Nanobody design against a Selaginella pentacotripeptide-repeat region

The target was the pentacotripeptide-repeat region of a PRORP domain-containing protein from Selaginella moellendorffii.

Target sequence: MPEKNPYSWTLLVYGYAQLGLLERALGVFVAMPEKDLVALTAMMDSYTRNAAFDRAVEIFNEAKLVESPDRACFTSALVACSHWGRVGMGMRVLDSMERDYGLIPGEQHYRCVSDLWARAAERV

Starting nanobody, numbered sequentially along the chain: QVQLQESGGGLVQTGGSLRLSCKASGRTSGILYMAWSRQAPGKQREFVASIRVSTGNAYYSGSVKGRFTVSRDNAKETVYLQMNDLKPEDSAVYYCAAFQRYPSGGVDVYEMYWGRGTQVTVSS

In silico complex, binder last:
């Protein structure tokens, strides 16, 4: 394997994830010496694209234990909850964003809120 | 338990205005968000607007942005939807929703409530 700097690992995970190559993205991700939020977020998005929403949420919970999630990480978690149809979980994630992490939701987070409201409405 | 009652719907000409109200009653402590959605005949219910109760921050769907304004009167437990420059495609039943967090048995419980709706009809 050619020598890679930390940004090379993250770019590979991101690149494979964008190409829809989940197994290759995962292989690089597992091999990473230290995982940063960009790589964690890329894996969450890759799992979500592949309808593995539970695995995306597991990555988010891991991110909370080892790093302080940023706004992009919360976006990815909310997208996973929305596509999974887990409205209660998604709204809890949004509540935690401000209450527990001091992050003010932005337009992309409120777009996810609108999707969650729409899905809740379908169940009525 | 929260009850939501919408009012203010009716018949209005294209280009006109209406103001919808949604009054929350019952055990209203802990309402985090209030929202408006709408459903036209034969269509899925769609998100219109939401407001975070604690900050007054609002988010709008693209179809109503710039024409509709959501606001809240905390003293009256009421949220409003000011609808300006109304178009025939705005004709729908408008529903109020609330998302609440409250403690129960030592844990936070999250619940969502829907109103019964109010009809808005925009004529040519």
């Amino acid at each position: 394997m050619p020598e890679k700097n930390p940004y090379s690992w993250t770019l590979l995970v991101y690149g494979y994830a964008q190409l829809g190559l989940l197994e290759r993205a995962l292989g690089v991700f597992v091999a990473m010496p230290e995982k940063d939020l960009v790589a964690l977020t890329a894996m969450m998005d890759s799992y979500t694209r592949n309808a593995a929403f539970d695995r995306a949420v597991e990555i988010f919970n891991e991110a909370k234990l080892v790093e302080s999630p940023d706004r992009a990480c919360f976006t990815s978690a909310l997208v996973a909850c929305s596509h999974w149809g887990r409205v209660g979980m998604g709204m809890r994630v949004l509540d935690s964003m401000e209450r527990d992490y001091g992050l003010i939701p932005g337009e992309q987070h409120y777009r996810c809120v609108s999707d969650l409201w729409a899905r809740a409405a379908e169940r009525v | 338990q929260v009850q939501l009652q919408e009012s203010g719907g009716g018949l209005v000409q294209t280009g006109g205005s209406l103001r919808l109200s949604c009054k929350a009653s019952g055990r209203t402590s802990g309402i985090l968000y209030m929202a408006w959605s709408r459903q036209a005949p034969g269509k899925q219910r769609e998100f219109v607007a939401s407001i975070r109760v604690s900050t007054g921050n609002a988010y709008y769907s693209g179809s109503v942005k710039g024409r509709f304004t959501v606001s809240r009167d905390n003293a009256k437990e009421t949220v409003y939807l000011q609808m300006n420059d109304l178009k025939p495609e705005d004709s729908a039943v408008y529903y109020c929703a609330a998302f609440q967090r409250y403690p129960s048995g030592g844990v936070d419980v999250y619940e969502m409530y829907w109103g019964r709706g109010t009809q808005v009809t925009v004529s040519s």

All structures, and all verdicts on whether a mutation strengthened, weakened or maintained binding, came from computation rather than measurement.

In round 1, Y110R in the binder's CDR3 was predicted to be strongly deleterious relative to the starting design, which served as the template. The tyrosine had rested against target R92 and D95 and formed a hydrogen bond with D95. The variant could not be placed reliably on the target. Arginine might pair with an aspartate, but here it probably sacrificed useful ring packing and brought positive charge close to target R92.

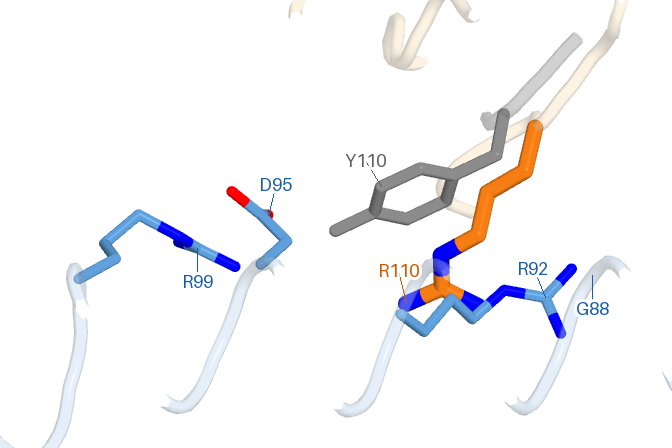
Y110R laid onto the earlier pose, with the old side chain in gray, the new one in orange and target G88, R92, D95 and R99 in blue. Each close-up shows one of several predicted models, with close polar atoms joined by dashes; only those that persist from model to model count as bonds in the text.

Round 2 combined Y33R+Y59D and was far inferior by the score. Binder Y33 in CDR1 had touched target L94, while binder Y59 in CDR2 had lain against target Y110, R111 and S114. No dependable pose emerged. Replacing two aromatic rings with charged groups plausibly removed too much packing surface, although the loss could not be assigned to either mutation.

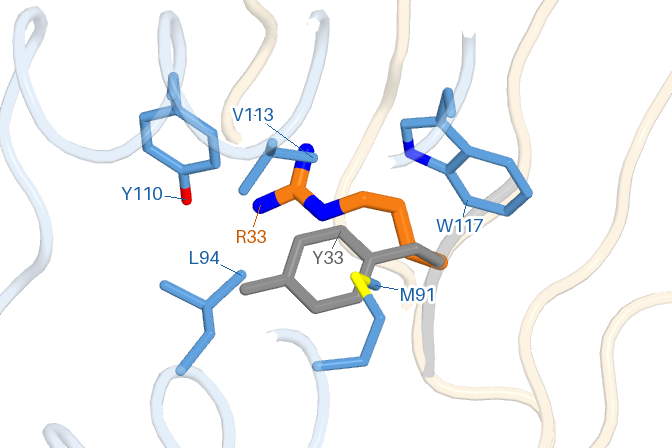
Y33R laid onto the earlier pose near target M91, L94, Y110, V113 and W117.

Y59N+Y110N, in round 3, was predicted to bind much more weakly. The binder gave up one tyrosine beside target Y110, R111 and S114 and another beside target R92 and D95, and its position became uncertain. Asparagine can form hydrogen bonds but is shorter and lacks a broad face, so polarity alone seemed a poor substitute for this pair of rings.

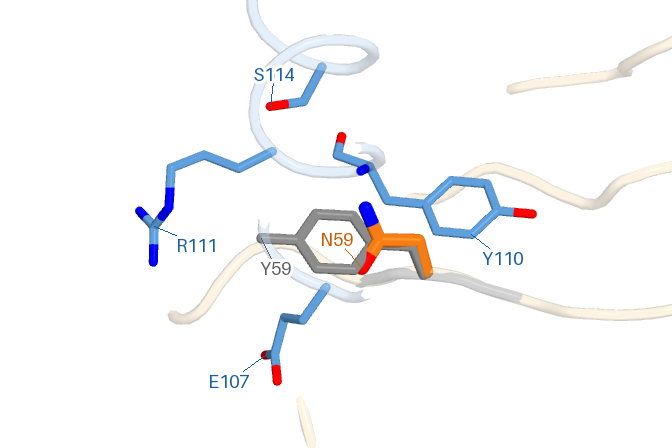
Y59N laid onto the earlier pose near target E107, Y110, R111 and S114.

Round 4 tested Y33M+Y110S, which was predicted to be very harmful and again gave no trustworthy pose. Methionine could in principle have kept a greasy contact with target L94, whereas serine was probably too small to span target R92 and D95. Every variant lacking binder Y110 had now fared badly, so this result said little about methionine at position 33.

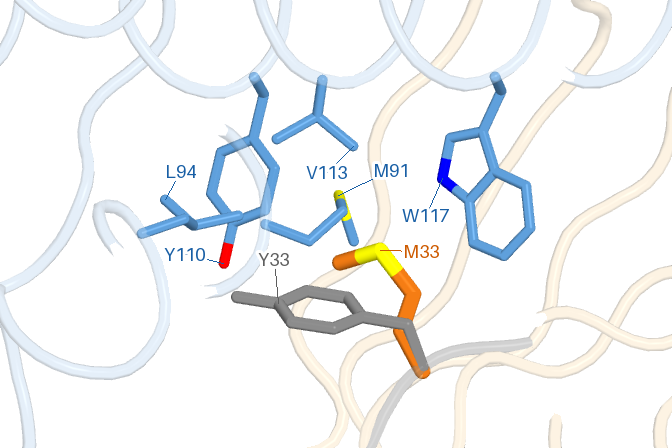
Y33M laid onto the earlier pose near target M91, L94, Y110, V113 and W117.

In round 5, S54R+M112F was predicted to be about neutral, and the template was unchanged. Binder S54 in CDR2 had made no consistent contact, and the arginine formed a salt bridge with target E98. In CDR3, binder M112 had touched target W117 and A120, while the phenylalanine met V87, M91 and W117. These plausible new contacts brought no net gain, for reasons the structure left unclear.

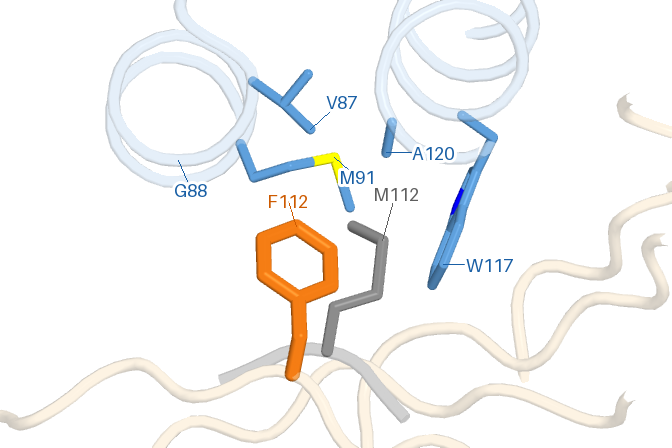
M112F beside target V87, G88, M91, W117 and A120.

Round 6 paired Y59W+M112F, and the combination was predicted to be beneficial. Binder W59 kept the tyrosine's contacts with target Y110, R111 and S114, reached E107 and added a hydrogen bond to S114. Binder F112 extended the methionine's contacts with target W117 and A120 to V87, G88 and M91. Both larger side chains appeared to cover more of the target's helices, though neither was tested alone. Both were carried into the new template.

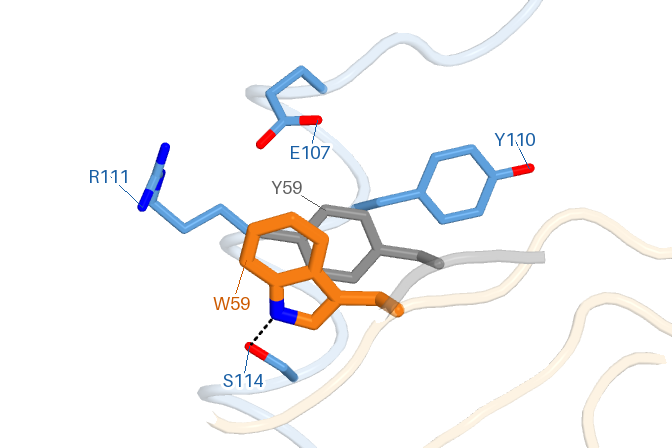
Y59W beside target E107, Y110, R111 and S114.

For L32R+A98G in round 7, the prediction was much weaker binding. Binder L32 in CDR1 had leaned on target D95, and binder A98 in CDR3 had only grazed target W117. The variant had no well-defined pose. Arginine may have been repelled by nearby target R99, or glycine may have loosened the base of CDR3, but the two possibilities were not separated.

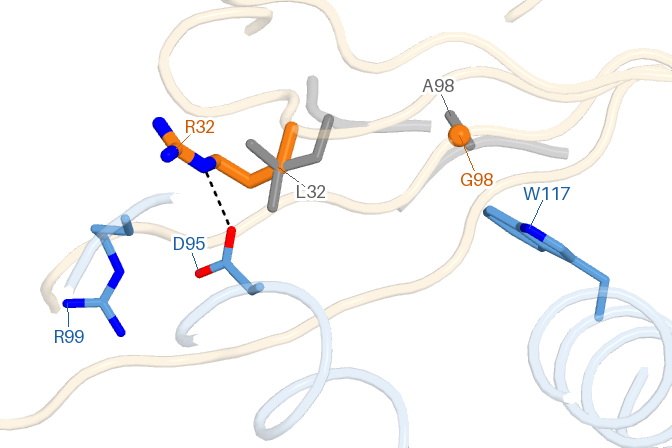
L32R and A98G with target D95, R99 and W117.

The single CDR2 mutation N57D, in round 8, was predicted to be deleterious. Binder N57 had formed a hydrogen bond with target Y110, whereas the aspartate held no lasting contact. The two side chains are similar in size, so the loss of the amide donor or the added negative charge was the likely cause.

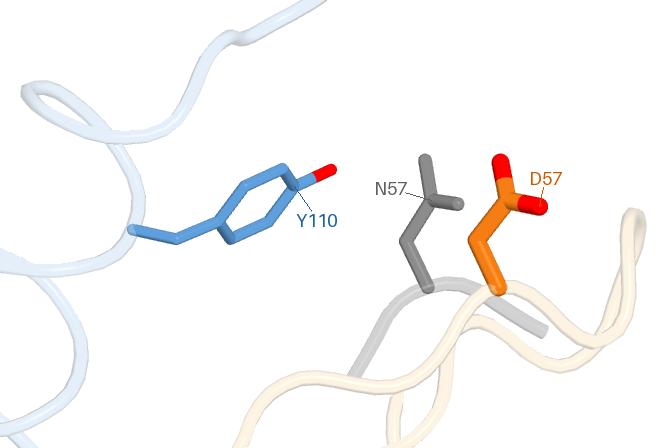
N57D beside target Y110.

Round 9 introduced F112S, which was predicted to be severely harmful. Binder F112 had covered target V87, G88, M91, W117 and A120, and with serine there was no convincing pose. A small polar side chain presumably left this hydrophobic patch unfilled. As a single mutation, it gave direct evidence that the position mattered.

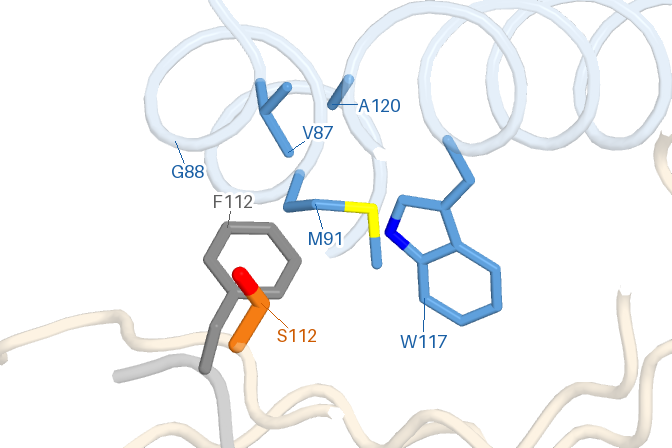
F112S beside target V87, G88, M91, W117 and A120.

With R101L in CDR3, the round 10 variant was predicted to bind more tightly and became the template. Binder R101 had formed a salt bridge with target D95 but had also pressed against the positively charged target R99. The leucine made no persistent contact in this model. Binder R45 also lost its contact with target V124, and binder W59 its packing against target S114. Since the design improved despite these losses, relief of charge repulsion probably outweighed the salt bridge.

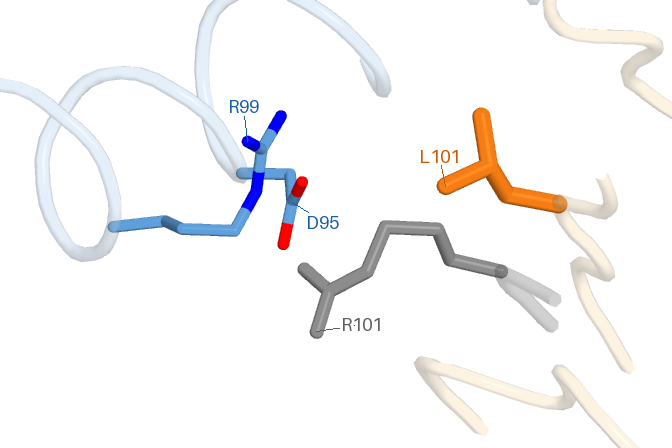
R101L near target D95 and R99.

Round 11, S50A+F112W, came out far inferior by the score. Binder S50 in CDR2 had just brushed target W117, and the alanine made no regular contact. Binder W112 retained target V87, M91 and W117 and exchanged G88 for A120, while binder Y33 gained a contact with W117. These modest shifts did not explain so large a drop.

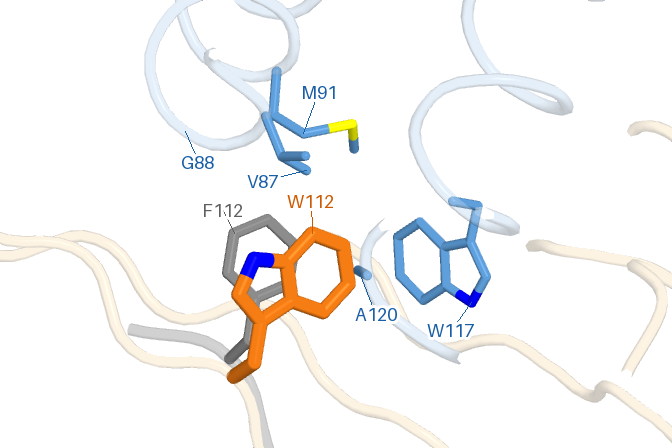
F112W beside target V87, G88, M91, W117 and A120.

In round 12, L32V+S50T was predicted to be helpful, and both mutations entered the template. Binder V32 touched target D95 as the leucine had, and binder Y33 now reached D95 too. Where the serine had made only a glancing contact, binder T50 packed against target Y110 and W117 and formed a hydrogen bond with W117. Threonine keeps the hydroxyl and adds a methyl group, which plausibly suited these aromatic neighbors, but the gain belonged to the pair.

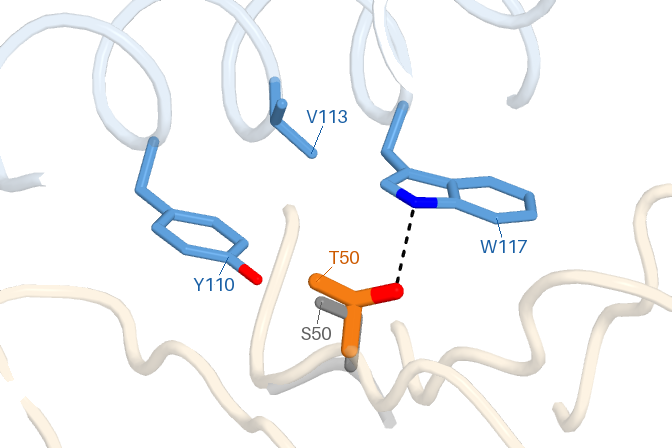
S50T beside target Y110, V113 and W117.

L101R+Y102F, in round 13, was predicted to bind more weakly. Binder L101 had by then settled against target R92. The restored arginine regained its salt bridge with target D95 and its close approach to target R99, while neither CDR3 residue at position 102 held a contact. Binder Y110 shifted from target G88 back to packing and hydrogen bonding with D95, and binder Y33 lost its D95 contact. The result agreed with the repulsion inferred in round 10, although Y102F may have contributed.

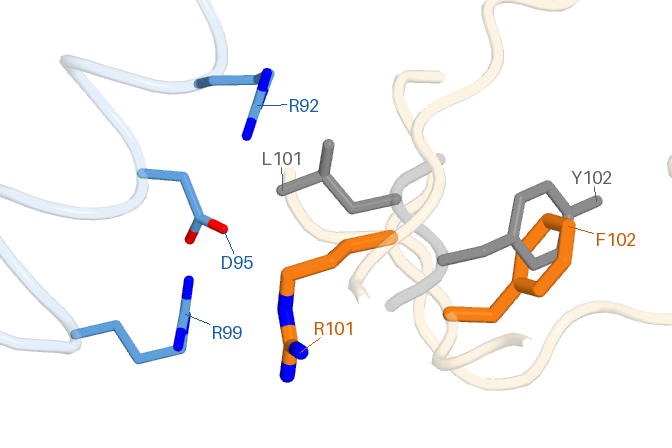
L101R and Y102F with target R92, D95 and R99.

Round 14 brought R52D+D108E, a pair predicted to be highly deleterious. Binder R52 in CDR2 had formed salt bridges with target D95 and E98, despite lying near R99, and binder D108 in CDR3 had made a backbone hydrogen bond with target R92. The variant could not be positioned with confidence. Reversing the charge at position 52 would be expected to turn both salt bridges into repulsions.

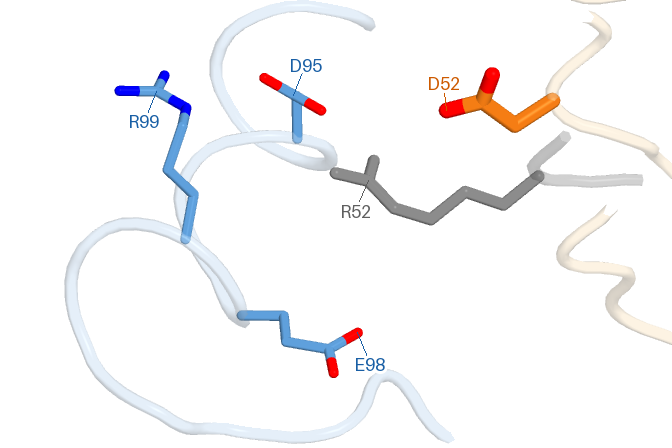
R52D near target D95, E98 and R99.

In round 15, T55Y+D108E was predicted to be harmless but no better, so it was not kept. Binder Y55 in CDR2 rested on target E98, which the threonine had scarcely reached. Binder E108 traded the backbone hydrogen bond with target R92 for a salt bridge with R99, but approached the like-charged D95. Binder N57 also regained its hydrogen bond to target Y110. Gains and costs may have canceled, and the tolerance of D108E here pointed to R52D as the likelier problem in round 14.

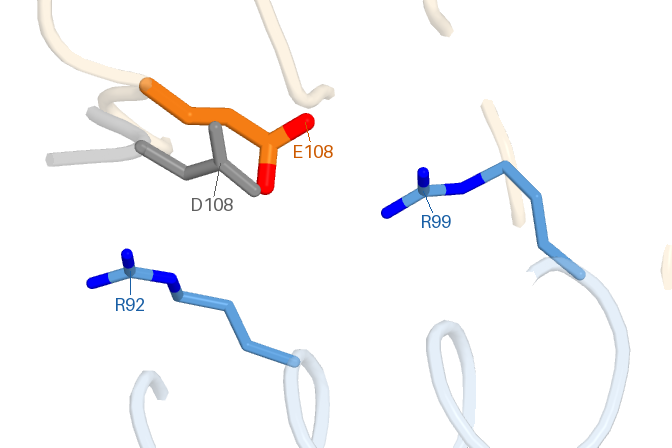
D108E near target R92 and R99.

A35T+A97N, in round 16, was predicted to bind far more weakly. Both binder alanines, in CDR1 and CDR3 respectively, had sat against target W117. Their replacements still touched it, but binder T50 lost its hydrogen bond to that residue. Larger, more polar side chains may have crowded the space around the target's indole ring.

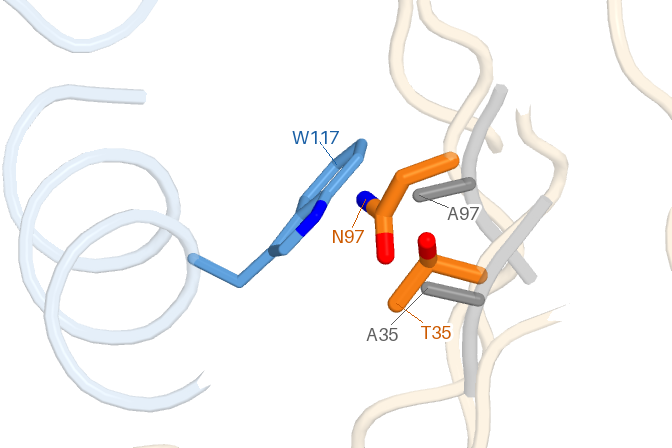
A35T and A97N beside target W117.

Round 17 tested F112W alone, and it was inferior by the score. Binder W112 kept the phenylalanine's contacts with target V87, M91 and W117 but lost A120, and the hydrogen bond from binder T50 to target W117 disappeared. Tryptophan was probably too bulky for this patch. The drop was smaller than in round 11, suggesting that S50A had added harm there, although the templates differed.

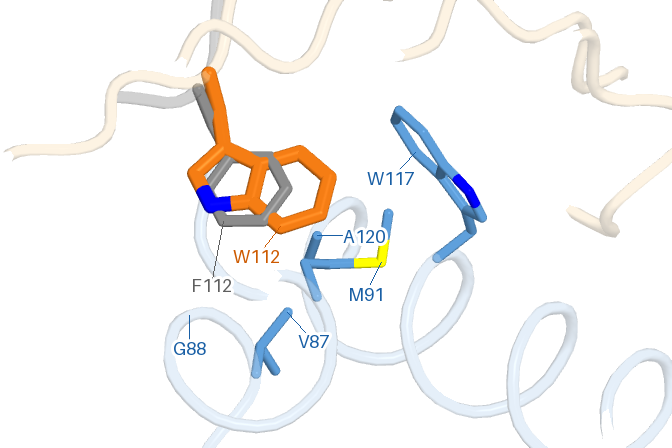
F112W with target V87, G88, M91, W117 and A120.

The best design was the round 12 template, carrying L32V+S50T+Y59W+R101L+M112F. It was far superior to the start by the score, and its predicted interface was of moderate confidence.

Final sequence: QVQLQESGGGLVQTGGSLRLSCKASGRTSGIVYMAWSRQAPGKQREFVATIRVSTGNAWYSGSVKGRFTVSRDNAKETVYLQMNDLKPEDSAVYYCAAFQLYPSGGVDVYEFYWGRGTQVTVSS

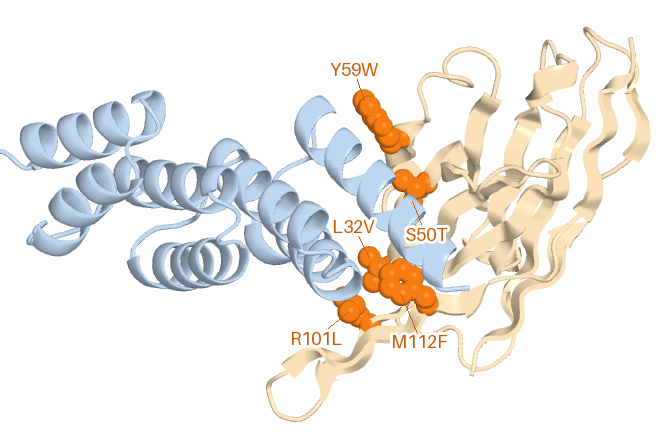
The final complex, with the target in pale blue, the binder in pale orange and side chains that differ from the start as orange spheres.

Overall, the predictions favored a close, mostly hydrophobic fit around target W117, supplied by binder A35, F47, T50, A97, F99, F112 and W114. Position 112 did best with phenylalanine against target V87 and M91, with serine apparently too small and tryptophan too large. The favored design kept alanines at binder positions 35 and 97, a hydrogen-bonding threonine at 50, a neutral asparagine at 57 and aromatic residues at 33, 59 and 110, with W59 against target E107 and Y110.

On the target's charged stretch, the predictions favored binder R52 paired with D95 and E98, and uncharged side chains at binder positions 32 and 101. They argued against arginine at 101 or 110, close to target R99 and R92, against small polar replacements for the interface rings, and against assuming that an extra salt bridge would improve binding.